Scientist: The target is the DUF4351 domain-containing protein from a Gemmatimonadota bacterium: MWERVSEIRDQVHRDGVRKGREQGLEQGRAQGRRAEGRALVGRLATRKFGAETAEQLSRVLEDIADPERLAEVADAIIDCDSDAELFARVEG

The starting nanobody, numbered sequentially along its chain, is: QVQLVETGGGLVQPGGSLRLSCTASGFTVENKAMTWYRQAPGKQRELVAVIRSRGNIANYTDSVRGRFTISRDNTKNMVYLQMNSLKPEDTAVYYCNVYPTTSWGQGTQVTVSS

Structure prediction before any mutation:
């Protein structure tokens, strides 16, 4: 009986560690994808509108976790003719 | 439904000032990027200014920077455009809007003439 209790306890512990590791890896991958998306958008904004606009945009991007939304921001950078138009679209 | 009504336009001499008002209904201007556009005769409508959703930070097109000031009053659900040091090239119909721009008001005419 004690041997079976010990085996069950070890299994429950290993499963908890495995689930924690898998959750941590997925959270890290999601954070990495968001960071890469923001960096790319920041580079686009810098090249088209300059560093000051890109810095202002980076503060807006801190609140954006959705990768589809980040893609929409990149599209707006391409399509807009001014930083005023960019921010009107992104923050509307 | 969203409605935006522009007022405050008029005829002024170069160097003069005007304050435009935009009354919004059907939504609240708070936490929205609000914009002013203008359209001169024979030209495409162009964005003039935006007041951003965060911290009342504003961005302007180069031709008006330093002369125009966009602001909002959330308690009245209104947006303003203070226009100083007006030039003949500022002559246009002025519109306010919010993205996505699905409809336009009648606008308010600003004429700067010597």

Colleague: Every structure and binding effect here is a prediction, not a measurement, and may be mistaken.

Scientist: What happens with K32G in the binder's CDR1, together with S53E, R54E and N59Q in CDR2?

Colleague: That is a predicted loss. The edits remove positive side chains and add negative ones, but neither design settles reliably on the target, so contacts can't explain it. The starting design remains the template, the best so far and the base for further edits.

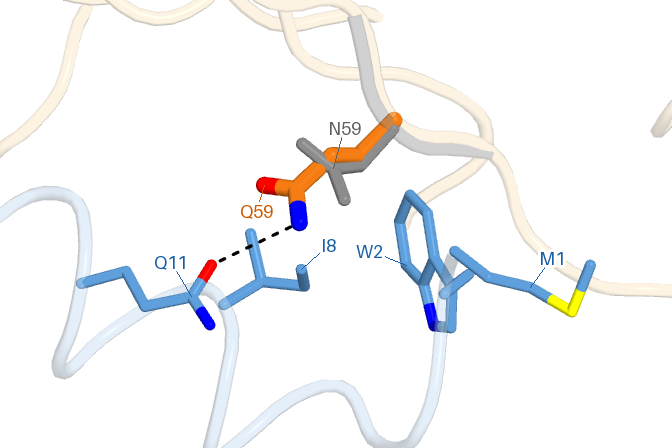
N59Q near target Met1, Trp2, Ile8 and Gln11, with the old binder laid onto the new pose, the old side chain gray, the new orange and target residues blue. Here and below, any dashes link polar atoms that lie close in one sampled model; some don't hold up in repeat predictions, and the text doesn't count them.

Scientist: And R54K alone?

Colleague: The prediction is essentially unchanged. Lysine keeps arginine's positive charge, and the binder's placement is uncertain with either. The template stays.

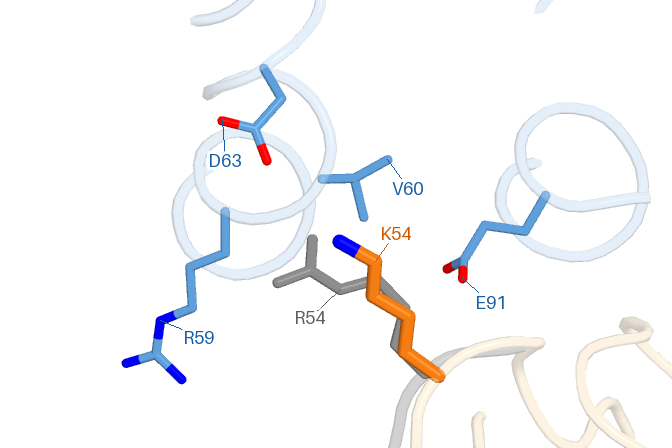
R54K with target Arg59, Val60, Asp63 and Glu91.

Scientist: How about K32R and A33N in CDR1, with Y99T in CDR3?

Colleague: They give a predicted gain, and this design becomes the template. The binder now has a defined position, in which its Asn33 hydrogen-bonds to target Glu91 and its Thr99 rests against target Gly92. Arg32 makes no consistent contact. Asparagine offers a polar group that alanine lacks, and threonine may fit where tyrosine was too bulky, but the edits came together and can't be credited separately.

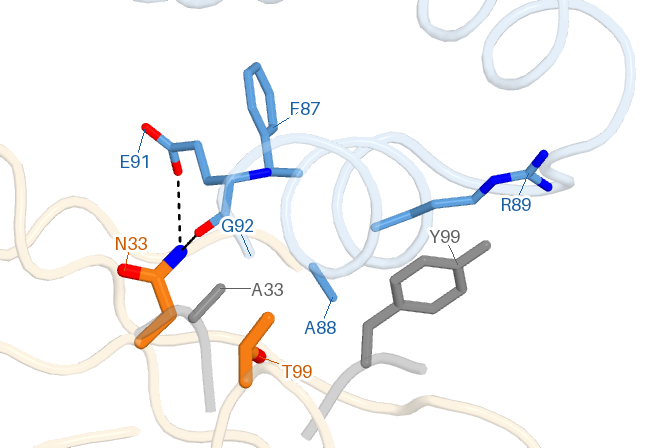
A33N and Y99T with target Phe87, Ala88, Arg89, Glu91 and Gly92.

Scientist: What does R54K do on this template?

Colleague: Here it is a predicted loss. The binder's Arg54 forms salt bridges with target Asp63 and Glu91, whereas with lysine the placement becomes uncertain. Arginine's broad charged tip may span the two acids better in this arrangement. Arg54 stays.

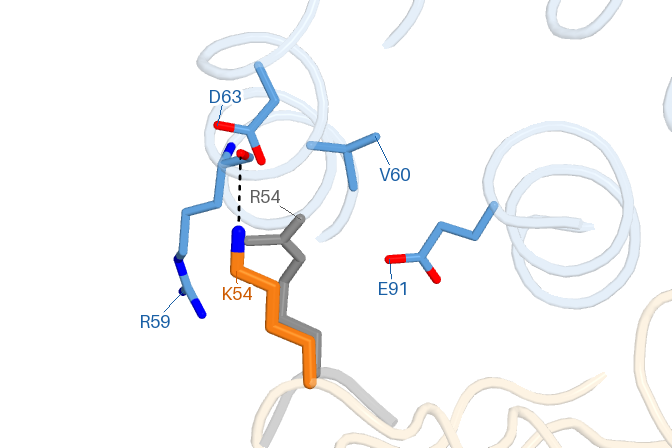
R54K with target Arg59, Val60, Asp63 and Glu91.

Scientist: Suppose we combine T35V in CDR1 with R52W, R54D and N59M.

Colleague: The predicted loss is large. In the template, binder Arg52 hydrogen-bonds to target Gln56, lies against Phe87 and pairs with Glu91. Binder Asn59 hydrogen-bonds to Gln56 and Asp83, while Thr35 only grazes Ala88. The variant has no dependable binding position. It gives up those polar side chains and puts a negative charge where Arg54 faced acids, and either change could contribute.

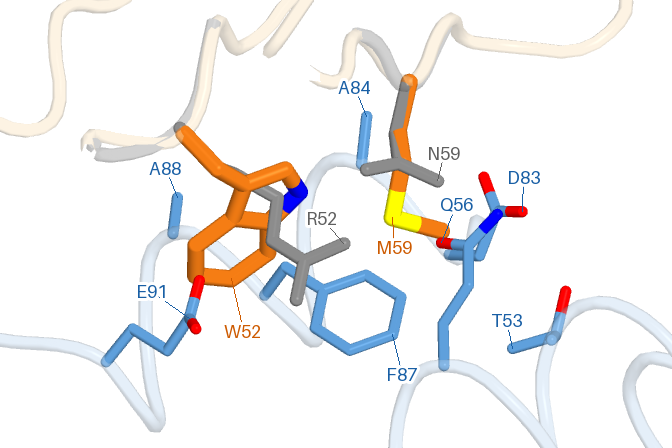
R52W and N59M laid onto the template's pose, with target Gln56, Asp83, Ala84, Phe87 and Glu91.

Scientist: What about N33D, V50I, R52G and I57F?

Colleague: Together they bring a large predicted loss, and no clear docking position survives. The binder's Asp33 could repel target Glu91, and Gly52 has no side chain to replace arginine's contacts. The other edits add bulk where binder Val50 meets target Ala84 and Ile57 brushes Gln56. Their separate effects are unknown.

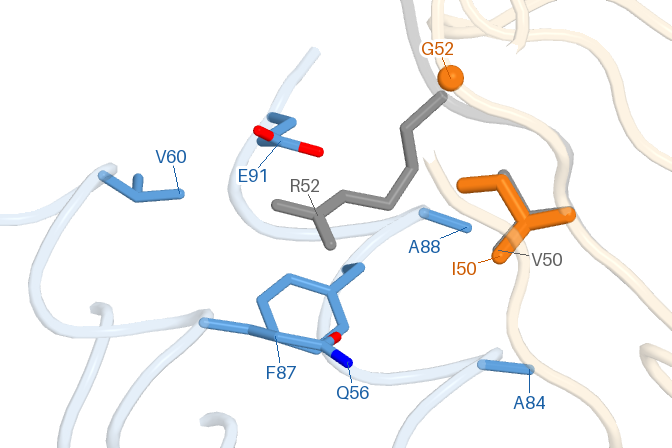
V50I and R52G laid onto the template's pose, with target Gln56, Ala84, Phe87 and Glu91.

Scientist: How do T35N, R52K, N59F and T99F fare?

Colleague: They come out as a large predicted loss, with the binder's position unresolved. Phenylalanine can't make the hydrogen bonds of binder Asn59, and it may be too large where Thr99 meets target Gly92. Lys52 keeps the charge, but that isn't enough in this combination.

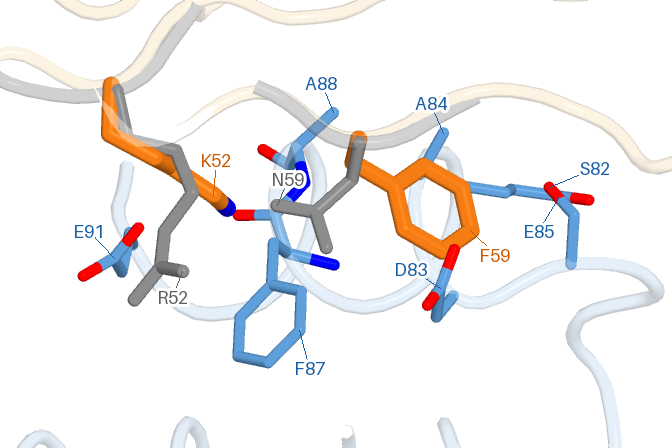
R52K and N59F laid onto the template's pose, with target Asp83, Ala84, Phe87 and Glu91.

Scientist: And N33R, R52Y, N59S and T99V?

Colleague: A large predicted loss follows, and the model can't place the binder reliably. Arginine might seem a good partner for target Glu91, but it is much longer than binder Asn33. Meanwhile Tyr52 can't form a salt bridge, Ser59 has less reach, and Val99 lacks threonine's hydroxyl. Any of these might matter, and the template stands.

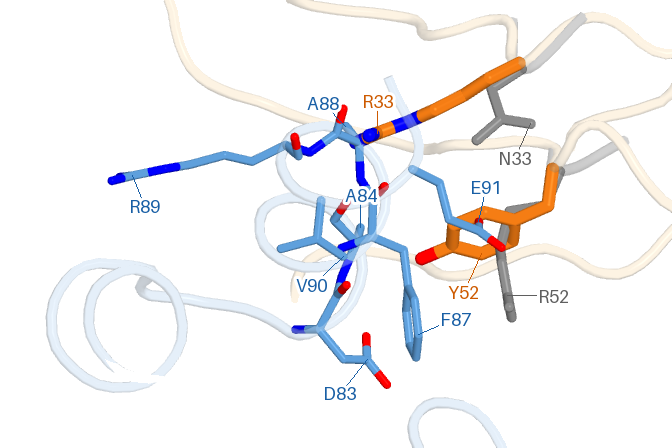
R52Y and N33R laid onto the template's pose, with target Ala84, Phe87, Val90 and Glu91.

Scientist: What comes of N31I in CDR1, with R54K and G55L?

Colleague: It amounts to a predicted loss. Binder Asn31 and Gly55 have no regular target contacts in the template, and the variant's placement is doubtful. R54K alone was already unfavorable here, so losing arginine's salt bridges may be explanation enough.

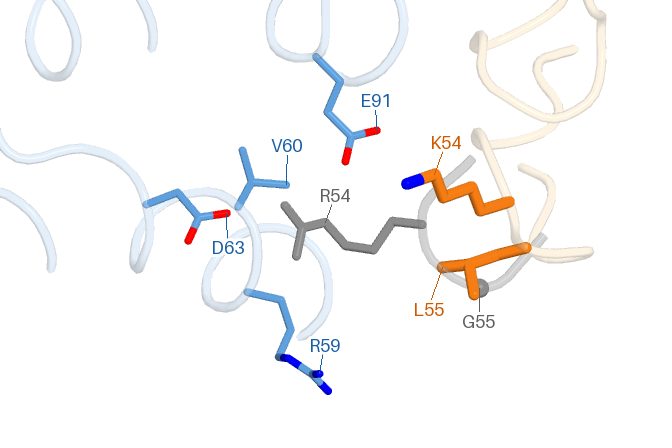
R54K and G55L laid onto the template's pose, with target Arg59, Val60, Asp63 and Glu91.

Scientist: What if R54K and G55L come with R52I and, in CDR3, P100G?

Colleague: That combination is a predicted gain and becomes the template. Binder Ile52 keeps the contact with target Phe87 but gives up arginine's links to Gln56 and Glu91. Lys54 pairs with Asp63 and leans on Val60, while Leu55 lies across Gln56, Arg59 and Val60 on a target helix. Gly100 loses proline's faint touch on Gly92.

Unedited binder residues shift too. Arg32 now forms a salt bridge with Glu91, and Asn33 trades its earlier hydrogen bond to Glu91 for bonds to the backbone of Phe87 and Val90. Asn59 loses its bond to Gln56 and its packing against Asp83.

Scientist: Why would R54K and G55L behave differently here?

Colleague: Their neighbors differ. Perhaps the compact Ile52 lets CDR2 settle against the helix while Arg32 takes over Glu91. The flexibility of Gly100 or the absence of N31I could also matter, so no single edit gets the credit.

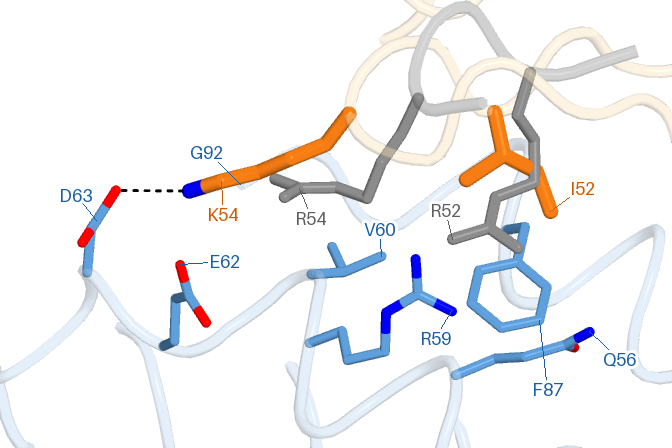
R54K and R52I with target Gln56, Arg59, Val60, Asp63 and Phe87.

Scientist: What does N33Y do by itself?

Colleague: It causes a large predicted loss. Besides bonding to the target backbone at Phe87 and Val90, binder Asn33 sits against Glu91 and bonds to it through its own backbone. With tyrosine there is no trustworthy placement. The ring probably can't fit this snug site or reproduce the small amide's hydrogen bonds.

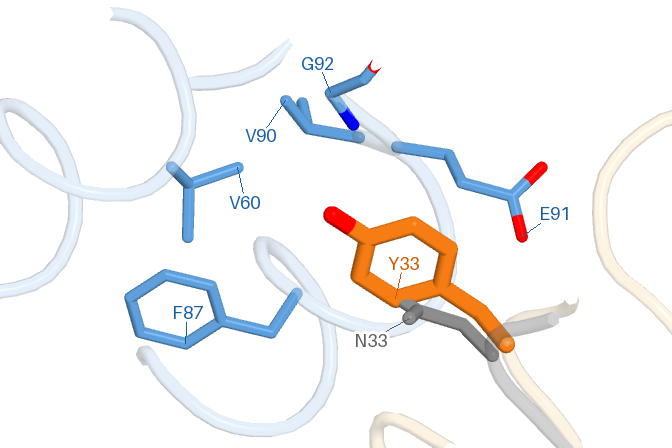
N33Y laid onto the template's pose, with target Phe87, Val90, Glu91 and Gly92.

Scientist: And L55F?

Colleague: That too is a large predicted loss. Binder Leu55 fits against target Gln56, Arg59 and Val60, but phenylalanine leaves the docking uncertain. Both are hydrophobic, so shape is the likely issue: a flat, rigid ring may not nestle where branched leucine does.

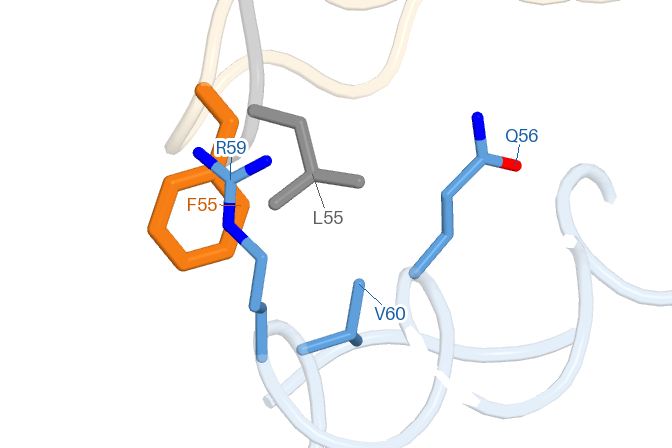
L55F with target Gln56, Arg59 and Val60.

Scientist: What about N33D, I52V, I57L and T99A?

Colleague: The result is a large predicted loss, without a well-defined complex. The binder's Asp33 can't donate side-chain hydrogen bonds as asparagine does, and it brings negative charge near target Glu91. Thr99 in this template bonds to the backbone of Ala88 and rests on Arg89 and Glu91, and alanine lacks its hydroxyl. Val52 has less reach toward Phe87, while Leu57 replaces a residue that hardly meets Gln56. The cost can't be divided among them.

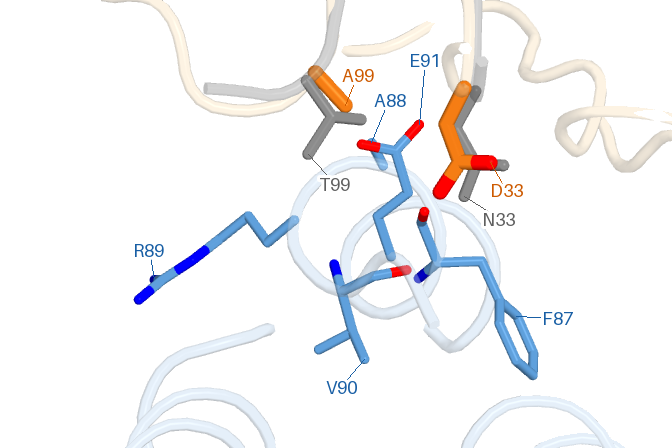
N33D and T99A laid onto the template's pose, with target Phe87, Ala88, Arg89, Val90 and Glu91.

Scientist: Does N31K change anything?

Colleague: It is predicted to be about neutral. Binder Asn31 only skims target Glu91, and lysine finds no lasting partner, so its extra charge seems to go unused. The template keeps Asn31.

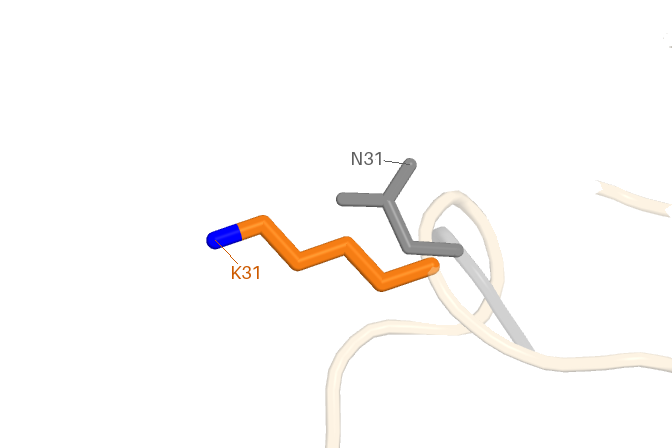
N31K, with no target residue close enough to draw.

Scientist: How does I57T fare?

Colleague: It yields a predicted gain and joins the template. Binder Ile57 barely reaches target Gln56, and threonine makes no steady contact, though the binder's framework residue Leu47 now packs against target Ala88. A smaller, polar residue may suit this peripheral spot or let the binder seat differently, but the contacts don't settle the reason.

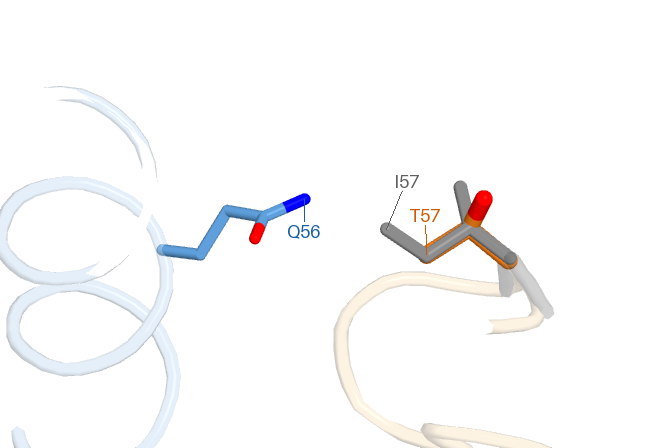
I57T with target Gln56.

Scientist: And E30S and N31I in CDR1, with T102D in CDR3?

Colleague: They add up to a predicted loss. None of the new side chains holds on to the target, and of the old ones only Asn31 even brushed it. Elsewhere, binder Asn59 gains contact with target Phe87, while Arg32 stops packing against Glu91. The effect may be indirect, through loop shape, and the template is unchanged.

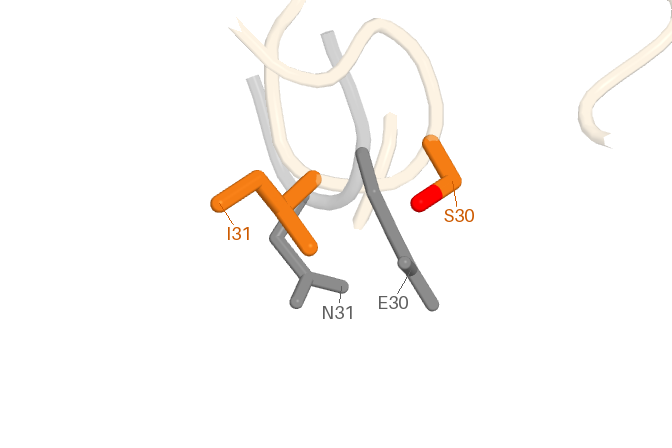
N31I and E30S, with no target residue close enough to draw.

Scientist: What about N33R alone?

Colleague: The model shows a large predicted loss and no convincing position for the binder. Despite the opposite charge of target Glu91, arginine doesn't stand in for binder Asn33. As with tyrosine, this suggests the site needs a short side chain that can bond to the backbone at Phe87 and Val90.

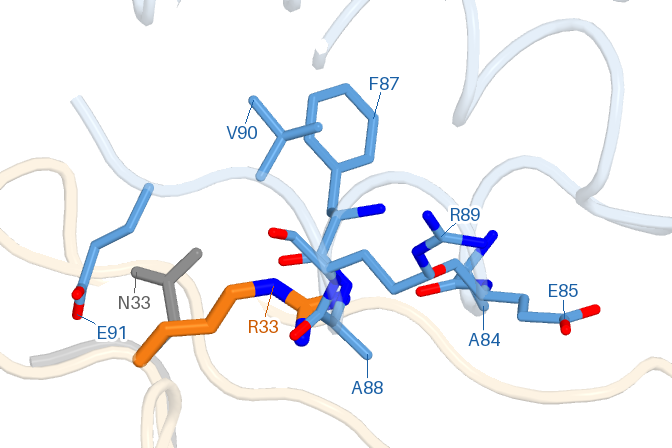
N33R laid onto the template's pose, with target Phe87, Ala88, Val90 and Glu91.

Scientist: Which design is best overall?

Colleague: The template carrying K32R, A33N, R52I, R54K, G55L, I57T, Y99T and P100G. It is a large predicted gain over the start, although confidence in its interface is only moderate.

Its sequence is: QVQLVETGGGLVQPGGSLRLSCTASGFTVENRNMTWYRQAPGKQRELVAVIISKLNTANYTDSVRGRFTISRDNTKNMVYLQMNSLKPEDTAVYYCNVTGTTSWGQGTQVTVSS

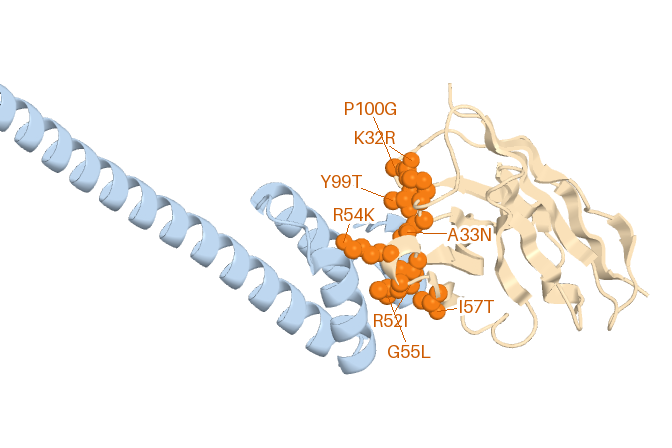
The final complex, with the target pale blue, the binder pale orange and side chains that differ from the start as orange spheres.

Scientist: So what does this target want from a binder?

Colleague: The predictions favor a close fit to the target's stretch from Asp83 to Glu91. On the binder, that means a small amide at 33 and threonine at 99 to hydrogen-bond with the target backbone, arginine at 32 to pair with Glu91, and asparagine at 59 for Asp83. Between them, Thr35, Leu47, Val50 and Ile52 provide modestly sized, largely nonpolar surfaces for the patch of Ala84, Phe87 and Ala88.

At the target's second patch, they favor binder Leu55 against Gln56, Arg59 and Val60, with a positive charge at 54 for Asp63. Whether lysine serves there depends on the surrounding edits. At the edge, threonine is preferred to isoleucine at 57.

The clearest things to avoid are tyrosine or arginine at 33 and phenylalanine at 55, each a large predicted loss alone. Acidic residues at 33 or 54 also look unfavorable, though they appear only alongside other edits.